Recognition of a DNA lyase by a helical minibinder

An isoleucine sits between a lysine and an alanine in a loop of the target, a DNA-(apurinic or apyrimidinic site) lyase from Actinomycetota, offering a branched, nonpolar side chain beside polar backbone groups. An 88-residue minibinder was varied against this protein, each trial starting from the best design so far, called the baseline. All structures and outcomes were computed by prediction, and none was measured in an experiment.

Target sequence: MPAALRTALLGKKMVRFEAPYTDSILPQVGHTIEEVRNLDRSIEIIWDNGIVLNTRMKIASSWDVYRNGDTWRRDSAHADVLIDVQDWVAVCFNTPEIDVYHDFDPRRHPILGKLGPDLTHVDADIEEAVDRMMDYEERDETVAEVLLDQRVVRGVSNVFRCEILWACELHPWANIGTLKRAECRELLMLAQEMLQNADTSSNNLAIYGRQGKSCVRCGDVVKVNHHGEANRVLYWCVGCQTAHEPLVRPNFTPLYIERDANMGDSHPAAKQFMNEIISLRDVG

Starting binder sequence: SGDDDEEYNRRMFEIVKAEYDSLLASSKALRRKFAGDPEIADVLDEAIDEMEDIKKDIGGYPWKELSYIIGLIINFIVNEISKIKANR

In the starting model, the binder's second helix placed E46 against target R41 and E50 against the target loop of K58, I59 and A60. Its third helix laid I69, L72, I73 and F76 on that loop, while E65 and Y68 met target R74. The first and third helices also covered a patch around target F273, M274 and I277.

In the first trial, V16->T in the first helix was predicted to improve binding. Neither residue made steady contact with the target, so local contacts did not explain the gain. The binder shifted, giving up some packing on target M274 and I277 and gaining some on target I59, R74 and D75. T16 was carried forward.

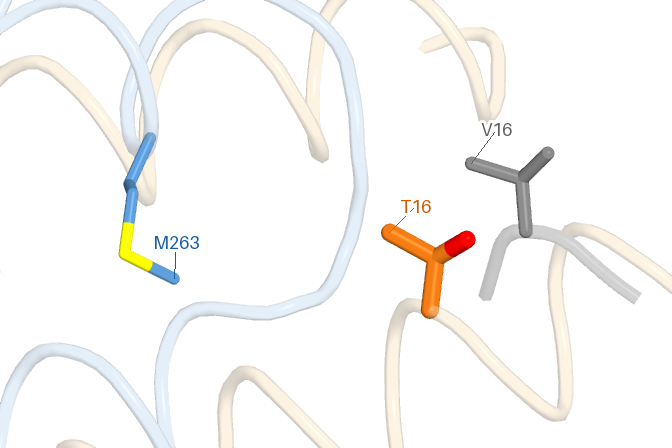
V16->T with target M263, showing the old side chain in gray, the new one in orange and the target in blue. These views use one predicted model apiece and draw its polar contacts as dashes; only those that persist from model to model count as bonds in the text.

Grafting F76->M onto the baseline greatly loosened its modelled grip on the target. The phenylalanine, on the third helix, had rested against target I59, whereas the methionine variant could not be placed reliably. A flexible chain may have been a poor substitute for a broad, rigid ring, and F76 stayed.

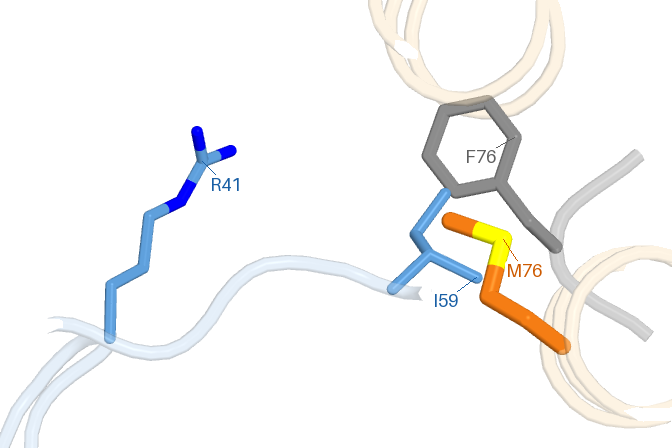
F76->M with target R41 and I59.

The likely effect of L30->E with Y68->L was weaker predicted binding. In the first helix, position 30 traded target M274 for packing on target I277 and a salt bridge to target R281. In the third, Y68 had spanned target R73 and R74, but leucine reached only R74. Losing the ring may have outweighed the new charge pair, although the changes were not separated. Neither was kept.

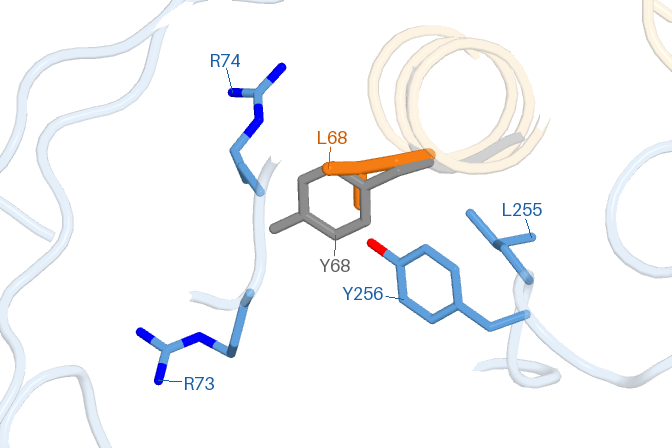
Y68->L with target R73, R74, L255 and Y256.

Computed binding strength for the K33->E and L72->V variant seemed lower than for the baseline. Glutamate in the first helix turned a like-charge encounter with target R281 into a salt bridge, while valine met target I59 instead of A60. As the binder moved, its E65 lost a hydrogen bond to target H78. An attractive local charge pair evidently did not ensure a better interface, and both changes were dropped.

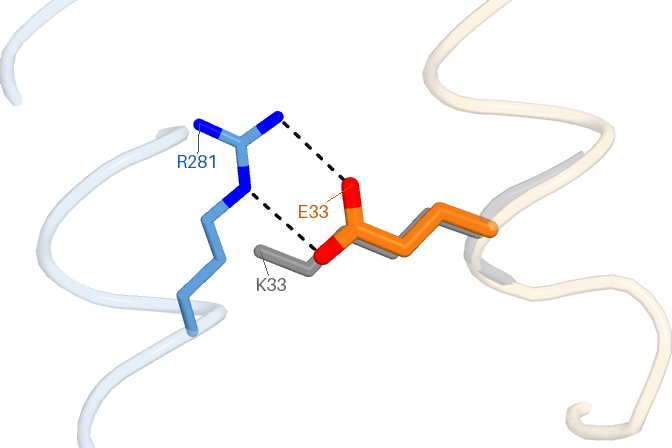
K33->E with target R281.

Introduced into the binder, L72->R compromised the predicted affinity. Leucine had lain against target A60. Arginine formed hydrogen bonds to the backbone of target I59 and S61, but brought its positive charge close to target R74. Repulsion and lost nonpolar packing probably cost more than those bonds returned, and L72 remained.

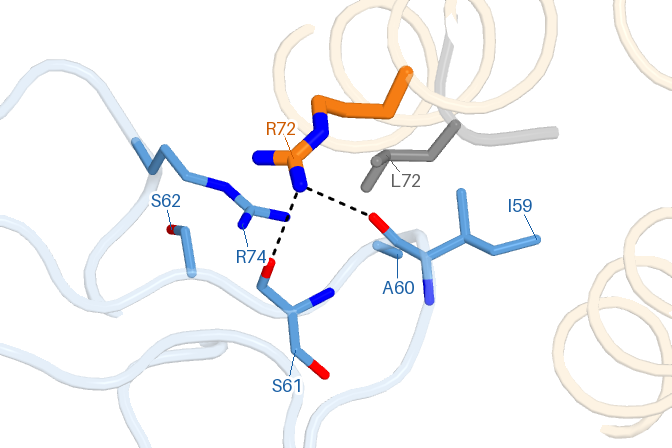
L72->R with target I59, A60, S61 and R74.

Assessed for binding to the target, the K33->L and E65->H variant was predicted to bind far less strongly than the baseline. Leucine left target R281 and only grazed target M263. Binder E65 had made a salt bridge with target R74 and hydrogen bonds to target H78 and the D75 backbone. Histidine hydrogen-bonded to target R74 and N94 but lacked the charge pair, a plausible source of the loss. The pair was discarded.

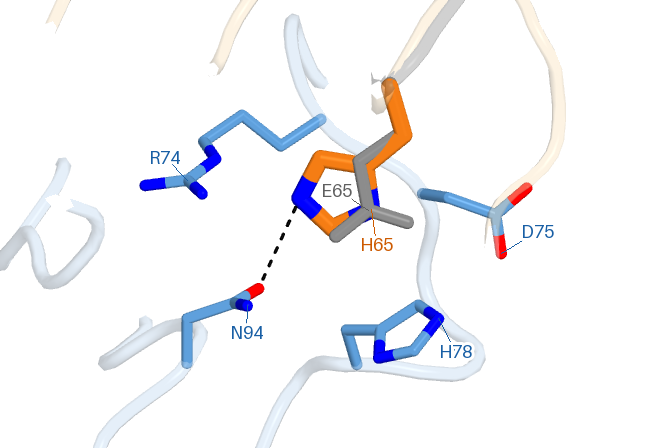
E65->H with target R74, D75, H78 and N94.

Together, I69->M and I73->F improved predicted binding. Both lay on the third helix. Binder I73 had touched target I59 alone, and phenylalanine extended across target A60 as well. Methionine only brushed target A60, R74 and N94, where isoleucine had packed against A60. Wider coverage of the loop by the ring was a reasonable explanation, though neither change could be credited alone. Both joined the baseline.

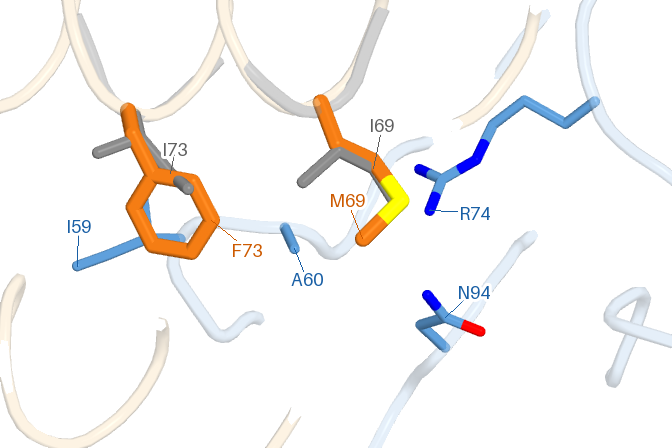
I69->M and I73->F with target I59, A60, R74 and N94.

Adding F34->E and I74->L to this baseline loosened its computed grip. In the first helix, F34 had leaned on target R281, and glutamate found no steady partner despite its complementary charge. In the third, leucine settled against target F273, which isoleucine had scarcely reached. That closer contact apparently did not compensate for the lost packing or the accompanying shift, and neither change was retained.

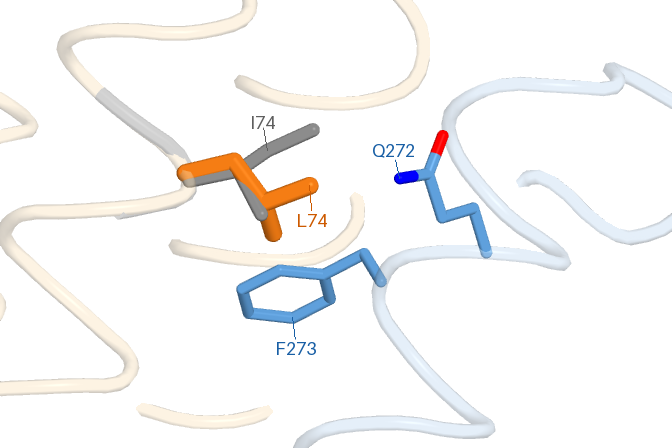
I74->L with target Q272 and F273.

The expected effect of L30->F with E50->M was much weaker binding. Binder L30 had by then come to rest on target I277. Binder E50 had lain along target K58 and I59, hydrogen-bonding to the backbone of I59 and A60. The variant had no dependable bound arrangement and was set aside. Methionine's lack of a carboxylate may have been responsible, though the larger ring could also have contributed.

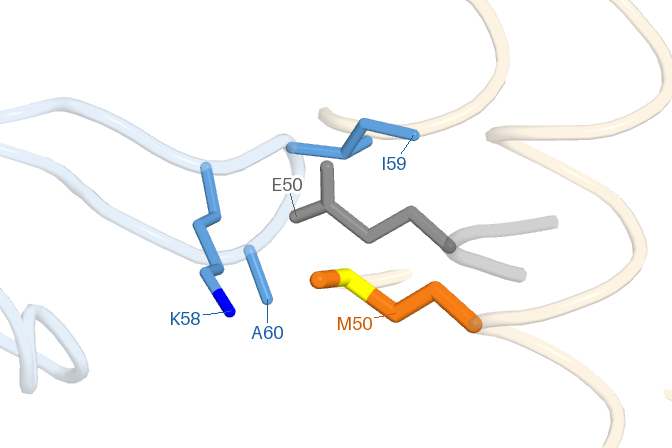
E50->M with target K58, I59 and A60.

Predicted binding strength for the E46->D and M69->D variant seemed far lower than for the baseline, and its position on the target was uncertain. Binder E46 had paired with target R41 and packed against target I59, contacts that a shorter aspartate might struggle to keep. The other aspartate put a charge where methionine had skimmed nonpolar target A60. Either could have done the harm, and both were rejected.

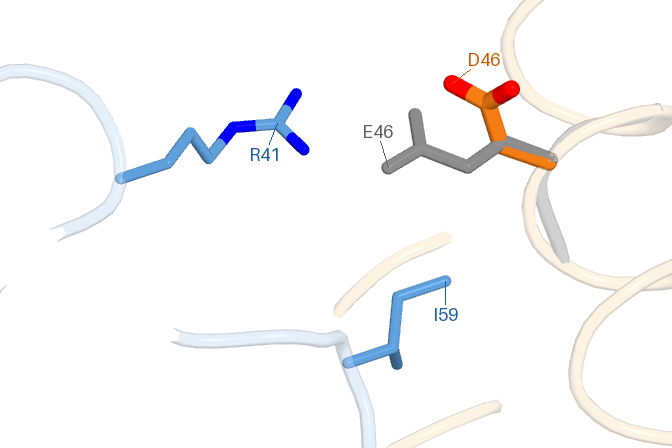
E46->D with target R41 and I59.

Introduced together, M51->L and K64->Y gave an improved modelled affinity. Position 51, in the second helix, had no steady target contact before or after. In the third helix, lysine had hardly met target R73, whereas tyrosine lay against both R73 and R74. Aromatic rings pack well against arginine, and removing a positive charge probably suited this basic patch, although an indirect effect of leucine remained possible. Both changes were carried forward.

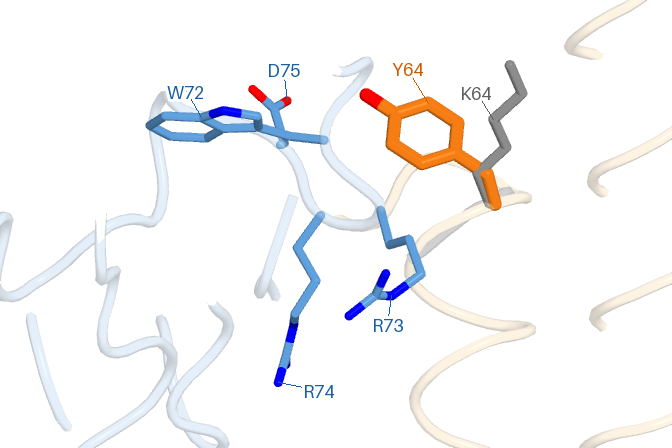
K64->Y with target W72, R73, R74 and D75.

Grafting E50->K and F76->L onto the new baseline sharply loosened its predicted grip, leaving no trustworthy model of the complex. Lysine could not accept the hydrogen bonds that glutamate had received from the target backbone, and it might have been repelled by target K58. Leucine also removed a ring from target I59. The baseline stood.

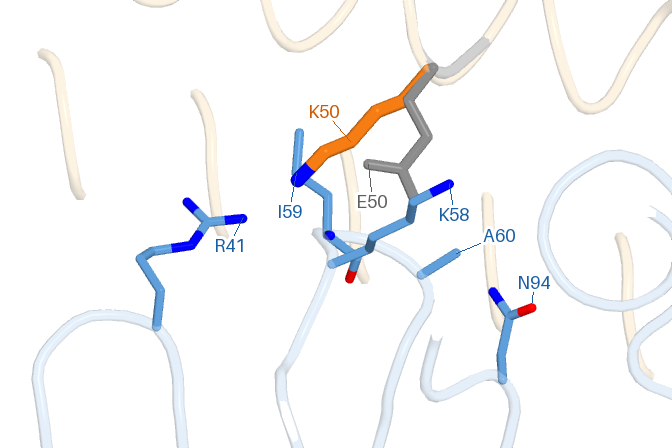
E50->K with target R41, K58, I59 and A60.

On its own, F76->L greatly weakened predicted binding. Leucine still touched target I59, but the binder shifted, its Y64 leaving target R73 and R74 and its E65 losing the hydrogen bond to target H78. Taken with the methionine trial, this suggested that nonpolar character was not enough and that the ring's shape helped to seat the binder. F76 was kept.

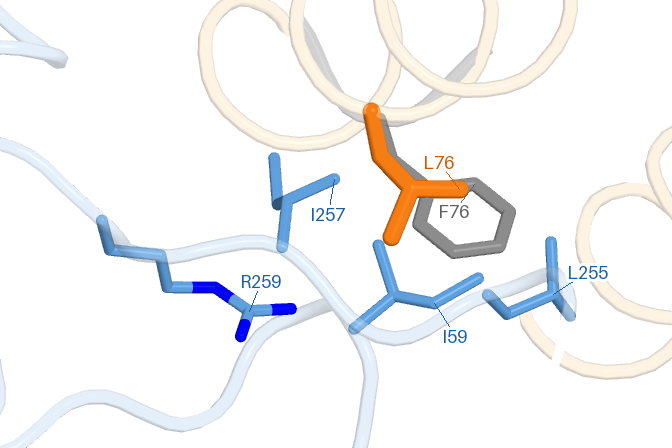
F76->L with target I59, L255, I257 and R259.

The likely effect of E65->R with L72->M was far weaker computed binding. Methionine preserved leucine's contact with target A60. Arginine, however, abandoned glutamate's bonds to target R74, D75 and H78 and lay against target F93 instead. Charge reversal beside target R74 was the more plausible cause, though it was not tested alone. Neither change was adopted.

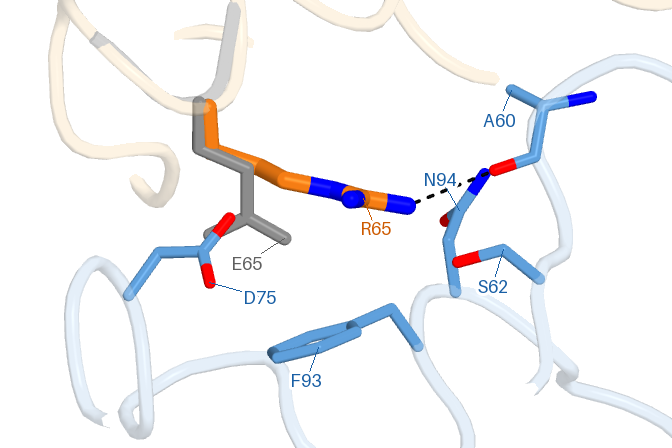
E65->R with target D75, F93 and N94.

Modelled binding strength for the Y68->E and M69->W variant appeared far below that of the baseline. Binder Y68 had hydrogen-bonded to target D64 and packed against target D64, R73 and R74, while M69 had settled onto target A60. No reliable placement emerged, and the pair was dropped. Glutamate may have sacrificed ring packing while approaching an acidic residue, and tryptophan may have crowded the loop.

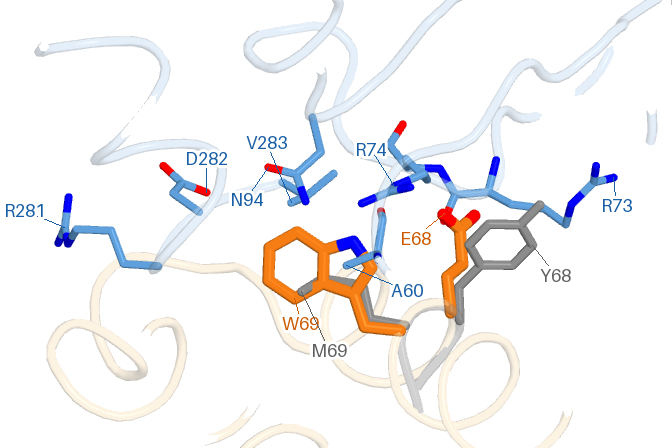
Y68->E and M69->W with target A60, R73, R74 and N94.

Introduced alone, E50->F severely compromised the predicted affinity, and the binder could not be positioned with confidence. Phenylalanine offered packing surface but nothing to replace glutamate's hydrogen bonds to the backbone of target I59 and A60. The methionine and lysine variants had shared that deficiency, which pointed to a need for an acceptor here. E50 stayed.

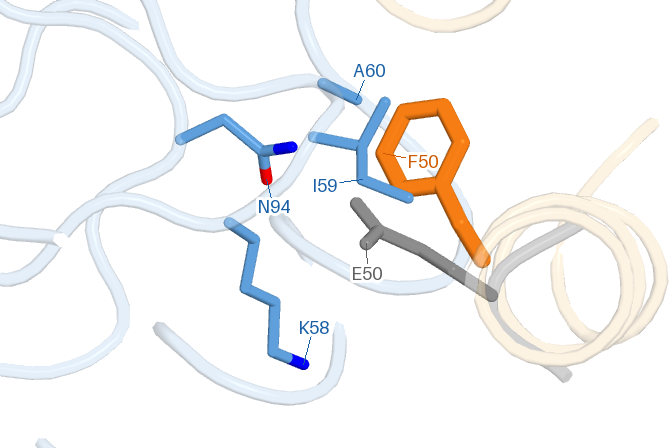
E50->F with target K58, I59, A60 and N94.

When the M69->G variant was assessed, it was predicted to bind much less strongly than the baseline, with no convincing bound arrangement. Glycine removed the side chain that had rested on target A60, and its flexibility may also have destabilized the third helix. M69 was retained.

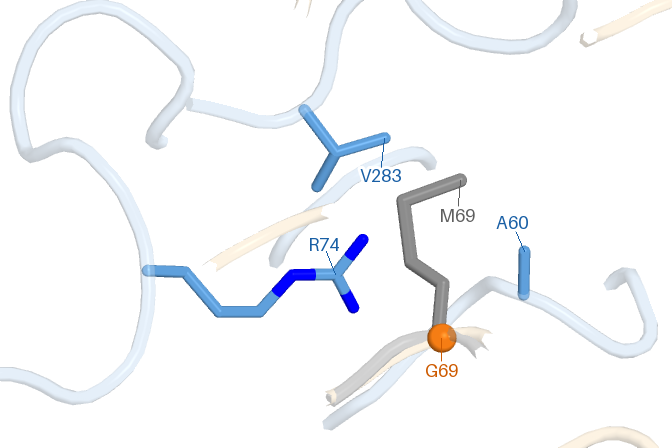
M69->G with target A60, R74 and V283.

The best design overall came from the eleventh trial and combined V16->T, M51->L, K64->Y, I69->M and I73->F. It was predicted to bind far better than the starting binder, through a confidently modelled interface.

Final binder sequence: SGDDDEEYNRRMFEITKAEYDSLLASSKALRRKFAGDPEIADVLDEAIDELEDIKKDIGGYPWYELSYMIGLFINFIVNEISKIKANR

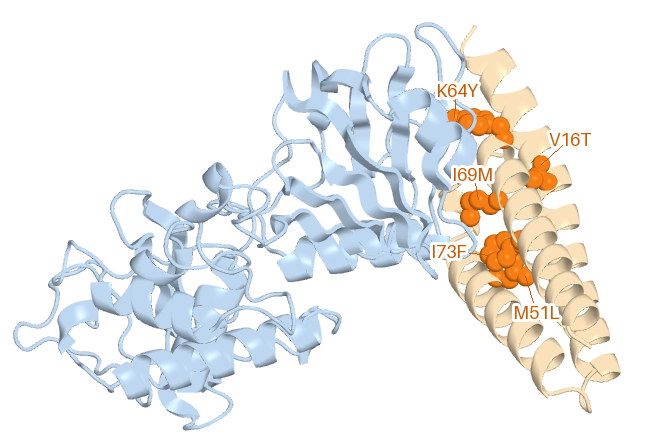
The whole final complex, with the target in pale blue, the binder in pale orange and the side chains that differ from the start as orange spheres.

The predictions favored a binder that engaged two target loops. Over target I59 and A60, they preferred a nonpolar face of binder M69, L72, F73 and F76, with a ring at 76 in preference to leucine or methionine. Binder E50 supplied a carboxylate for that loop's backbone, and E46 paired with target R41. Around target R73 and R74, they favored aromatic side chains at binder positions 64 and 68 and glutamate at 65. The preferences at 46, 64, 65, 68 and 73 rested on paired changes and were less certain.

The predictions disfavored removing the carboxylate at binder position 50, placing positive charge near target R74, and stripping the side chain from binder position 69, where charge and great bulk also fared badly in paired changes. New salt bridges to target R281 did not rescue variants that altered the central contacts.